# Fitting a minibinder to an exposed sheet on Cas2

How does a small protein cover a greasy patch of β-sheet while satisfying the polar groups around it? That is the problem posed by this site on CRISPR-associated endoribonuclease Cas2 1 from Rhodospirillum rubrum, where leucines and valines lie among aspartates, glutamines and exposed backbone.

The target sequence: MGTRRSNAEHAYVVAYDIADPKRWRQVFKTMKGYGQWVQLSVFQCRLDGGRRIAMASILESLIDRETDHVLMLDLGPAEDVDLAVESLGKAFETLERQAMII

The starting minibinder, 74 residues long: SERYEEAAKFLRKVYKAAGRSIEVMEYIYSIIASIAEKFPDRVILEIEGRRFTAEELKEFLARFIEEAREEEAQ

The predicted pose of the binder on its target:
């Protein structure tokens, strides 16, 4: 399916477990440029194919495949997904604190 | 079930990444449940070549969350 407009964007949930604190901070910084922080090592993203490939490439360069994990849930076209729903309970307080203490 | 145990391995990693917050897991559940209602057979997770549909992952995550709540209450 060819993409002509914003309909190319997909919604994702990205969760990661990075063993090294320095690598964790680098991954966190990368994710801040690509998505919205939910909590600790979990982000939600709206990305077209080009941005998804760019994000994946940077993450691959940062992680240690022996010890680190990145999980991506491709939720499908972003227009099918309501990431703004806050029905889970208390609002996601953007964790101002120190996810980096891992 | 064996499929549940495979999904649970990854759900435990998501749970750890979420700071062991049941509320974040419930947020993820609500998104998946909404997708499953419209597109139950959509594959939304692939783990080591194993594919999970929105409907399957919804059911597995609900079970995972219930177990996590019970541990927290105990």
């Amino acid at each position: 399916m060819g993409t002509r407009r914003s309909n190319a964007e997909h919604a994702y949930v990205v969760a990661y477990d990075i063993a090294d604190p320095k690598r964790w901070r680098q991954v966190f910084k990368t994710m801040k440029g690509y998505g919205q922080w939910v909590q600790l090592s979990v982000f939600q993203c709206r990305l077209d194919g080009g941005r998804r490939i760019a994000m994946a490439s940077i993450l691959e360069s940062l992680i240690d495949r022996e010890t680190d994990h990145v999980l991506m849930l491709d939720l499908g076209p972003a227009e099918d997904v309501d990431l703004a729903v806050e029905s889970l309970g208390k609002a996601f307080e953007t964790l101002e604190r120190q996810a980096m203490i891992i | 079930s064996e499929r549940y145990e495979e999904a649970a391995k990854f759900l435990r990693k998501v749970y750890k990444a979420a700071g062991r917050s049941i509320e974040v897991m419930e947020y993820i559940y609500s998104i998946i449940a909404s997708i499953a209602e419209k597109f139950p057979d959509r594959v939304i997770l692939e783990i080591e070549g194993r594919r999970f549909t929105a409907e399957e992952l919804k059911e597995f995550l609900a079970r995972f969350i219930e177990e996590a709540r019970e541990e927290e209450a105990q």

None of these binders has been made or tested, and all structures and outcomes are computed predictions. Each candidate applies one or more swaps to the working design, the best binder so far.

## 1. I47T

Binder I47, in strand 1, has no lasting contact with the target. Does threonine here make a difference?

The candidate ranks higher and becomes the working design. T47 makes no steady contact either, although binder F10 now meets target L73 and binder I44 meets target L75. Any benefit seems indirect.

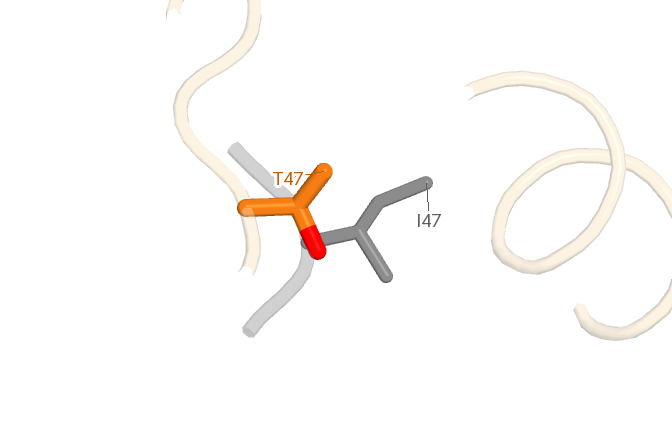
The I47T swap, with no target residue near enough to draw; close-ups show old side chains in gray, new ones in orange and target residues in blue. Here and below, any dashes link polar atoms that lie close in one sampled model; the text follows the consensus of the predictions, so the two can differ.

## 2. E23P and I31L

In the binder's helix 2, E23 has no steady partner, while I31 rests against target L83. What do proline and leucine do here?

Computed binding goes up sharply, and both swaps stay. L31 reaches target L75 and V81 as well as L83, while P23 remains off the interface. Leucine's shape may suit this hydrophobic patch, and proline may favor the start of the helix, but their effects cannot be separated.

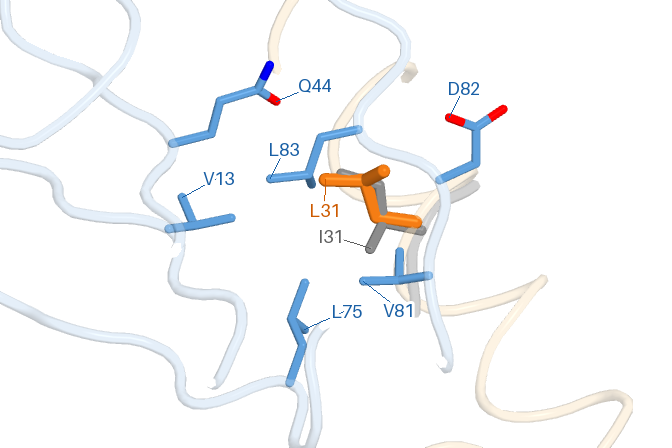
I31L among target L75, V81 and L83.

## 3. K16E, L31F and I35L

Binder K16, in helix 1, forms a salt bridge with target D17. In helix 2, L31 covers target L75, V81 and L83, and I35 touches target D80 and V81. How does a charge reversal fare alongside two hydrophobic swaps?

It ranks far lower, with no reliable placement on the target. Glutamate would plausibly repel D17, though phenylalanine could also crowd its patch.

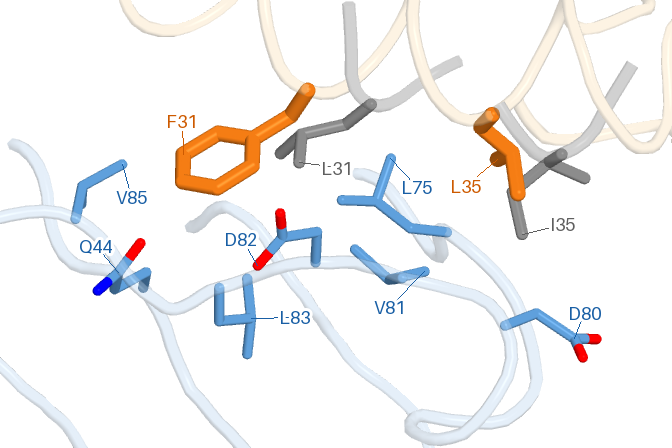
L31F and I35L near target L75, D80, V81 and L83.

## 4. A17W and G19F

Binder A17, in helix 1, touches target A15 and Y16 and shares a backbone hydrogen bond with target S41. G19, in the following loop, only grazes target L40. What happens when both become aromatic?

Computed binding goes down. The binder shifts, putting W17 against target A15, Y16, D17 and H69, and F19 against target V13, A15, V42 and L71. The S41 bond and binder K16's salt bridge disappear, a loss the added packing apparently cannot repay.

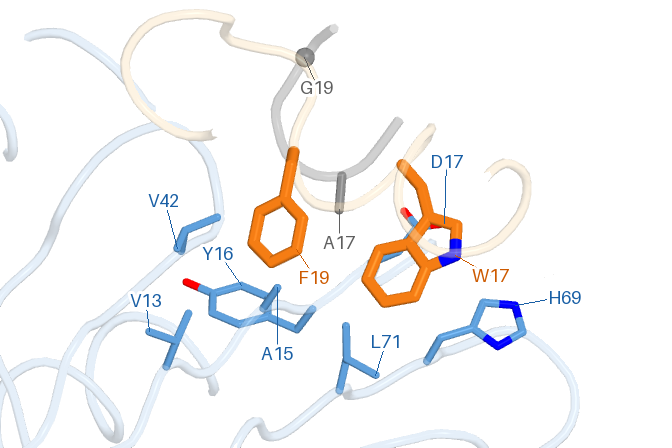
A17W and G19F with target V13, A15, D17 and L71, the old binder overlaid on the new pose.

## 5. I44S

In the binder's strand 1, I44 leans on target L75. What does a small, polar serine change?

This candidate ranks far lower. In a shifted pose, S44 hydrogen-bonds to target E96 and the backbone of R97 and Q98, while binder I28 leaves target V13. The lone swap suggests that hydrophobic contact with L75 helps position the strand.

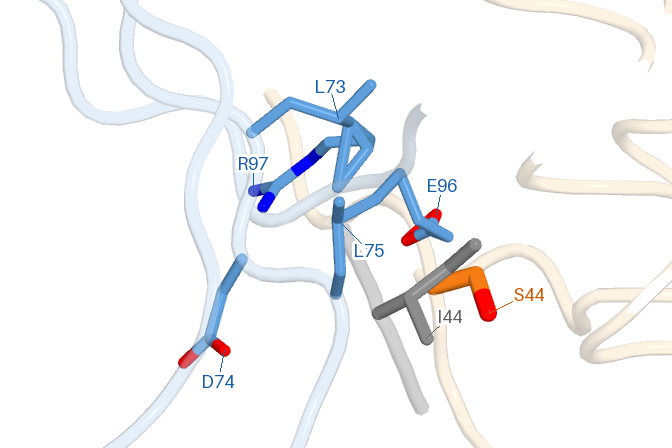
I44S with target L73, D74, L75, E96 and R97.

## 6. Y27K, I35V and F60P

Binder Y27, in helix 2, lies against target V38 and L88 and hydrogen-bonds to Q44 and the A84 backbone. Binder I35 touches target D80 and V81, while F60, in helix 3, has no steady contact. How do lysine, valine and proline compare?

Computed binding goes up, and all three join the working design. K27 retains target V38 and the Q44 bond, V35 meets target L75, and P60 stays off the interface. Binder I44 gains a backbone hydrogen bond to target D74. That strand pairing may explain the gain, but no single swap can claim it, and proline within a helix is usually disruptive.

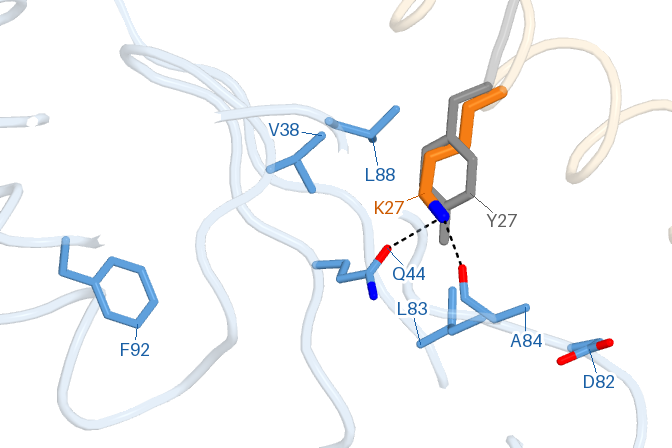
Y27K beside target V38, Q44, A84 and L88.

## 7. V14I, I28M and V35Y

Binder V14, in helix 1, touches target A15. From helix 2, I28 and V35 meet target V13 and L75, respectively. What comes of longer side chains at all three?

The design ranks far lower, and its pose is too uncertain to read. These positions may have little spare room against the sheet, though isoleucine fits at 35 in earlier designs.

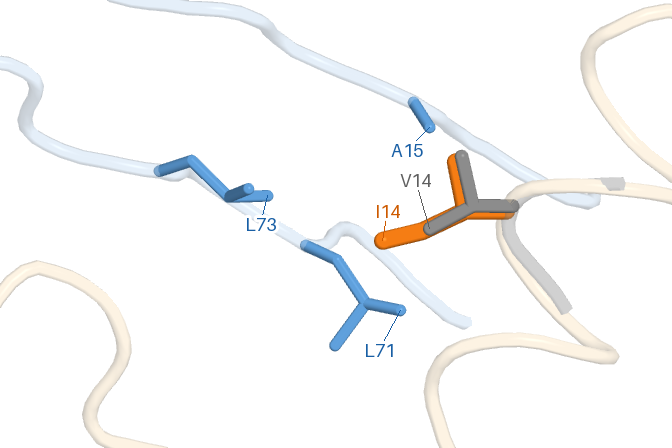
V14I near target A15, L71 and L73.

## 8. A17M and A18R

At the end of helix 1, binder A17 sits against target A15 and bonds to the S41 backbone, while binder A18 skims target Q39, L40 and V42. How do methionine and arginine fare here?

Computed binding goes down steeply. M17 spreads over target A15, Y16, D17, H69 and L71, and R18 reaches target D17 and W24 and hydrogen-bonds to S41. The binder moves and loses its backbone bond to S41, probably to accommodate the bulk.

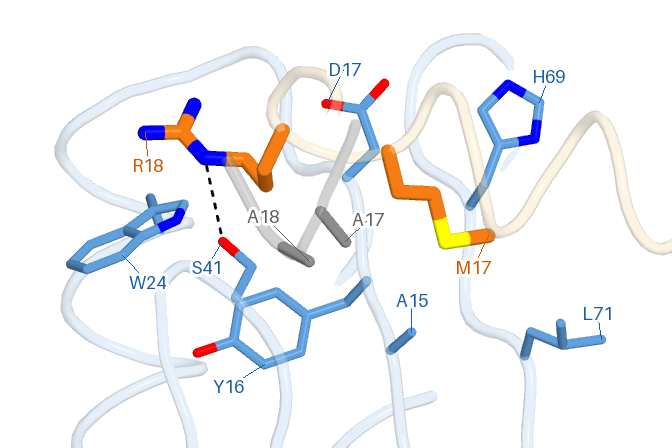
A17M and A18R amid target A15, D17, W24 and S41.

## 9. A17V and I44R

Binder A17 and I44 make backbone hydrogen bonds to target S41 and D74, respectively. What follows when their side chains become valine and arginine?

The result ranks far lower. In the altered pose, V17 touches target A15, Y16 and L71 but lacks the S41 bond. R44 still contacts target L75 and bonds to the backbone there and at D74. Even valine may be too bulky at 17, although the arginine could share responsibility.

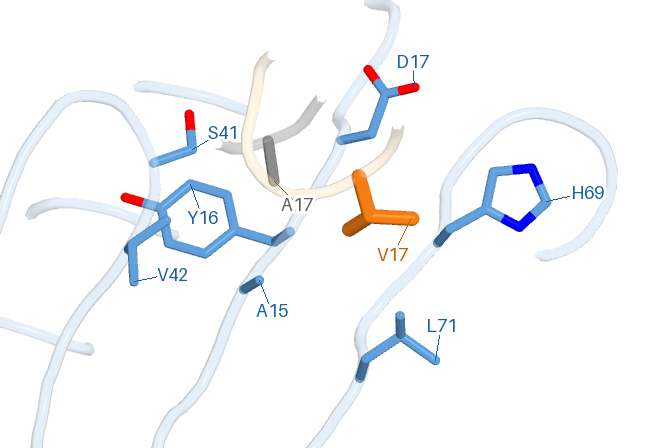
A17V with target A15, Y16, S41 and L71.

## 10. K16A, R42M and L45H

Binder K16 pairs with target D17. The binder's loop residue R42 pairs with target D80 and bonds to the L75 backbone, and its strand residue L45 covers target L73. What if both charges go and leucine becomes histidine?

Computed binding goes down a long way, and no dependable pose emerges. Removing the partners of both aspartates is a likely cause, perhaps compounded by a more polar neighbor for L73.

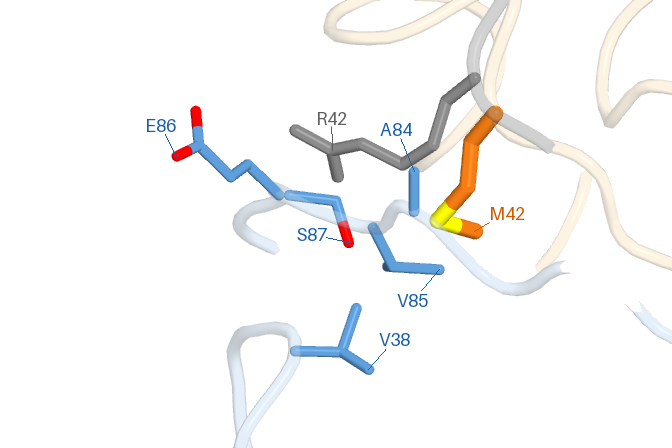
R42M with target V38, A84, V85 and E86, the old binder superimposed on the new pose.

## 11. A18Y, K27F and R42V

Binder A18 brushes target Q39, L40 and V42, binder K27 bonds to target Q44, and binder R42 pairs with target D80. How does a more hydrophobic trio perform?

It ranks far lower, without a trustworthy docking arrangement. Phenylalanine and valine cannot supply the old side-chain hydrogen bonds, and tyrosine may crowd position 18.

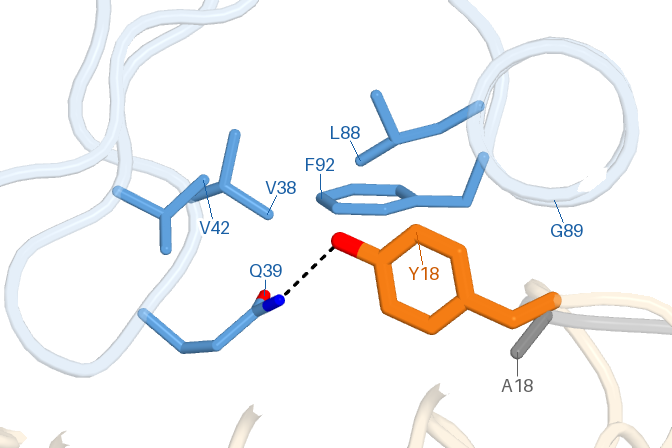
A18Y with target V38, Q39, V42 and F92, the old binder laid over the new pose.

## 12. I32S, F39R and V43R

Binder I32, in helix 2, lightly touches target L73 and L75. In the following loop, F39 rests on target D80 and V43 grazes target D74. What do a serine and two arginines bring?

Computed binding goes down markedly. S32 and R43 make only glancing contacts, R39 finds no steady partner, and the shifted binder loses F10's packing on target L71 and L73. The old residues may support the binder's own fold, but the contacts leave the cause unclear.

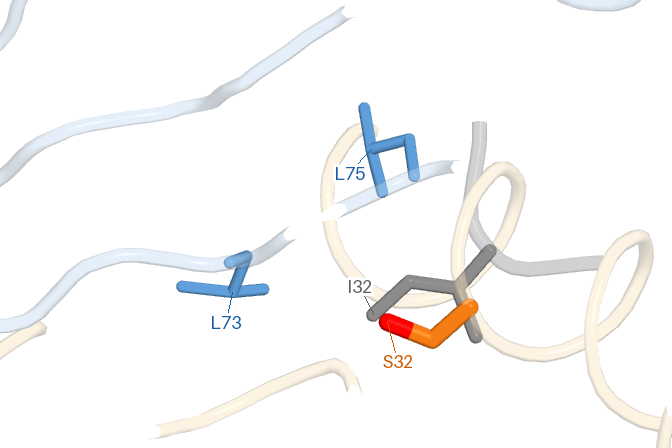
I32S beside target L73 and L75.

## 13. K27Y, R42S and V43K

Binder K27 meets target V38 and Q44, binder R42 engages target L75, G76 and D80, and binder V43 skims target D74. What happens if tyrosine returns and the loop's positive charge moves one place along?

The candidate ranks far lower. The pose changes, with Y27 still bonded to target Q44 but S42 and K43 only brushing target D74. Since earlier working designs accommodate tyrosine, losing the arginine is the likelier cause.

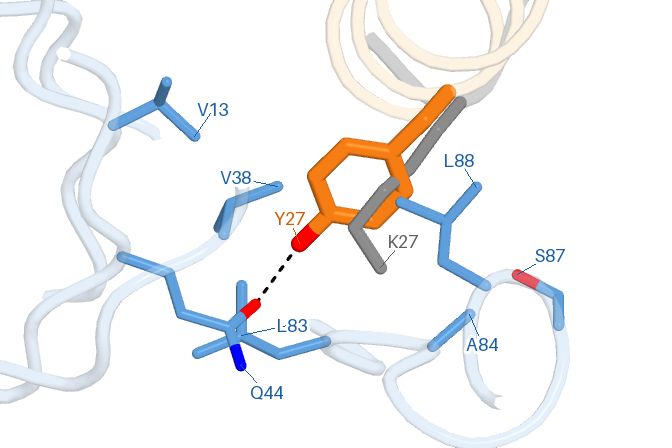
K27Y among target V38, Q44, A84 and L88.

## 14. F10Y

Binder F10, in helix 1, lies across target L71 and L73. Does adding a hydroxyl matter?

Computed binding stays about the same, and the working design keeps phenylalanine. Y10 touches target L71 alone, while binder K27 gains target V85 and E86 and binder V35 loses target L75. These changes may roughly cancel.

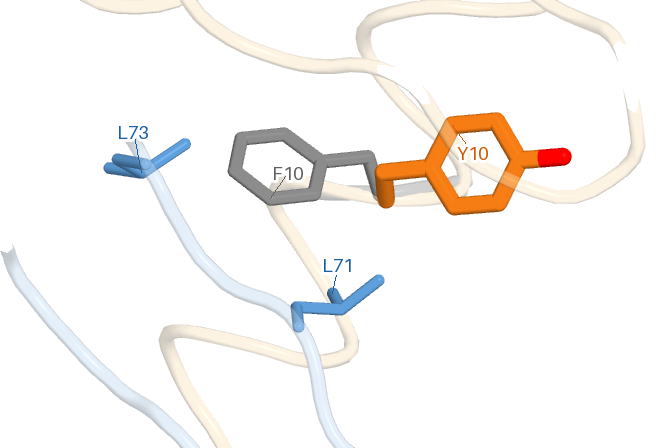
F10Y next to target L71 and L73.

## 15. F10E, K13V and S21Y

Binder F10 covers target L71 and L73, and its helix neighbor K13 also touches L71. The binder's loop residue S21 grazes target Q39. How do glutamate, valine and tyrosine fare together?

They rank about level with the working design and are not carried forward. E10 scarcely reaches target L71, but V13 meets target Y16, H69 and L71, and Y21 settles on target Q39 and L40. The new packing may offset what position 10 gives up.

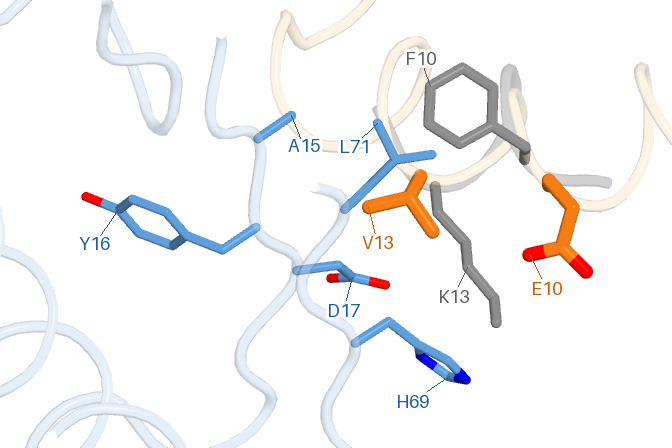
K13V and F10E with target Y16, H69 and L71, the old binder overlaid on the new pose.

## 16. A17Q, A18L and V24N

Binder A17 bonds to target S41, with neighboring A18 skimming target Q39, L40 and V42. In helix 2, binder V24 contacts target V38 and Q39. What is the effect of two amides and a leucine?

Computed binding goes down substantially. N24 hydrogen-bonds to target Q39, L18 makes only faint contacts, and Q17 touches target D17 without bonding to S41. The pose shifts again, consistent with limited space at the end of helix 1.

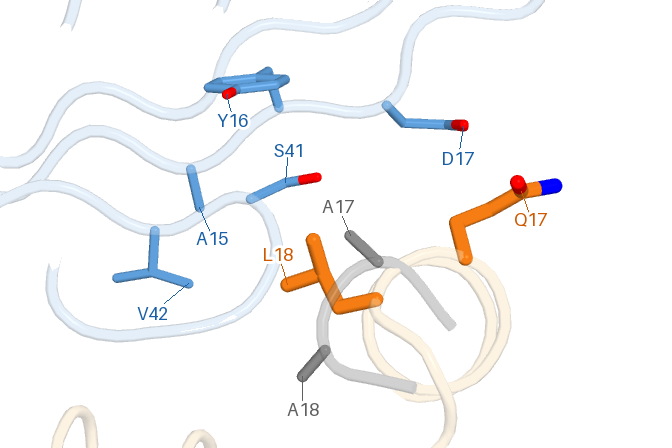
A17Q and A18L with target A15, D17, S41 and V42, the old binder superimposed on the new pose.

## 17. V14Y, R42M and I44D

Binder V14 rests on target A15, binder R42 pairs with target D80, and binder I44 lies along target D74 and L75. Where do tyrosine, methionine and aspartate leave the design?

It ranks far lower, and the pose is unresolved. Methionine cannot form the salt bridge, aspartate may repel target D74, and tyrosine may crowd the sheet.

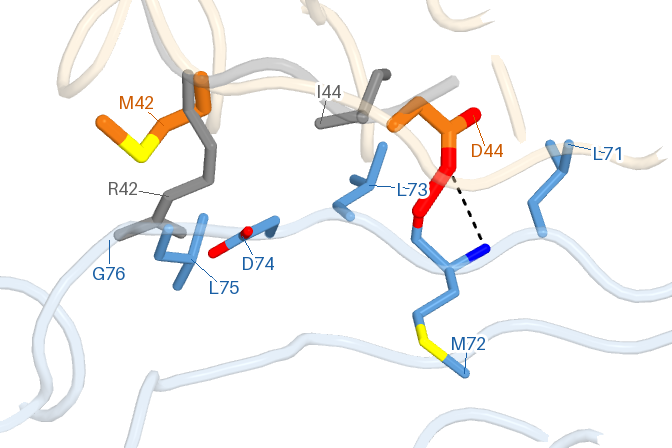
R42M and I44D with target L73, D74, L75 and G76, the old binder laid over the new pose.

## What this target wants

The best design overall is candidate 6, which carries E23P, Y27K, I31L, I35V, I47T and F60P. It ranks far higher than the start and has a confidently predicted interface.

Its sequence: SERYEEAAKFLRKVYKAAGRSIPVMEKIYSLIASVAEKFPDRVILETEGRRFTAEELKEPLARFIEEAREEEAQ

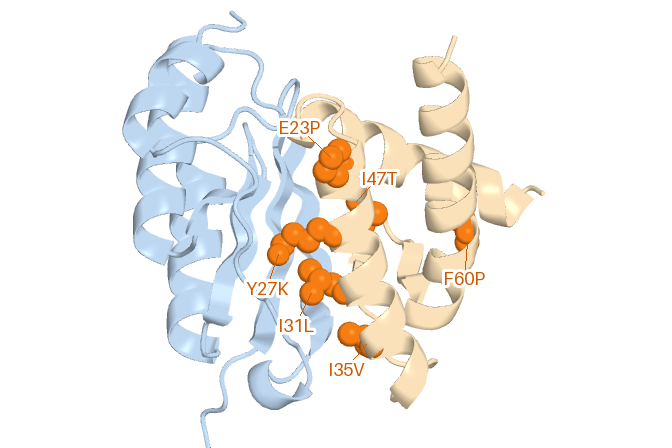
The final complex, with the target in pale blue, the binder in pale orange and side chains that differ from the start as orange spheres.

The predictions favor moderately sized hydrophobic side chains over the sheet: binder V14 on target A15, V24 on target V38, I28 on target V13, L45 on target L73, and L31, V35 and I44 around target L75. The clearest evidence is at binder position 44, where serine alone sharply lowers computed binding. Position 10 is more forgiving and accepts tyrosine.

Around that center, they favor positive residues at binder positions 16 and 42, facing target D17 and D80, and a hydrogen-bond donor at 27 for target Q44. Backbone bonds from binder A17 and I44 to target S41 and D74 complete the interface, and alanine appears to suit positions 17 and 18.

The changes to avoid are bulk at the end of helix 1, removal of the salt bridges, and a polar side chain at 44. Most of that evidence comes from combined swaps, so individual blame is uncertain, but every candidate whose pose shifts ranks lower, whatever new contacts it gains.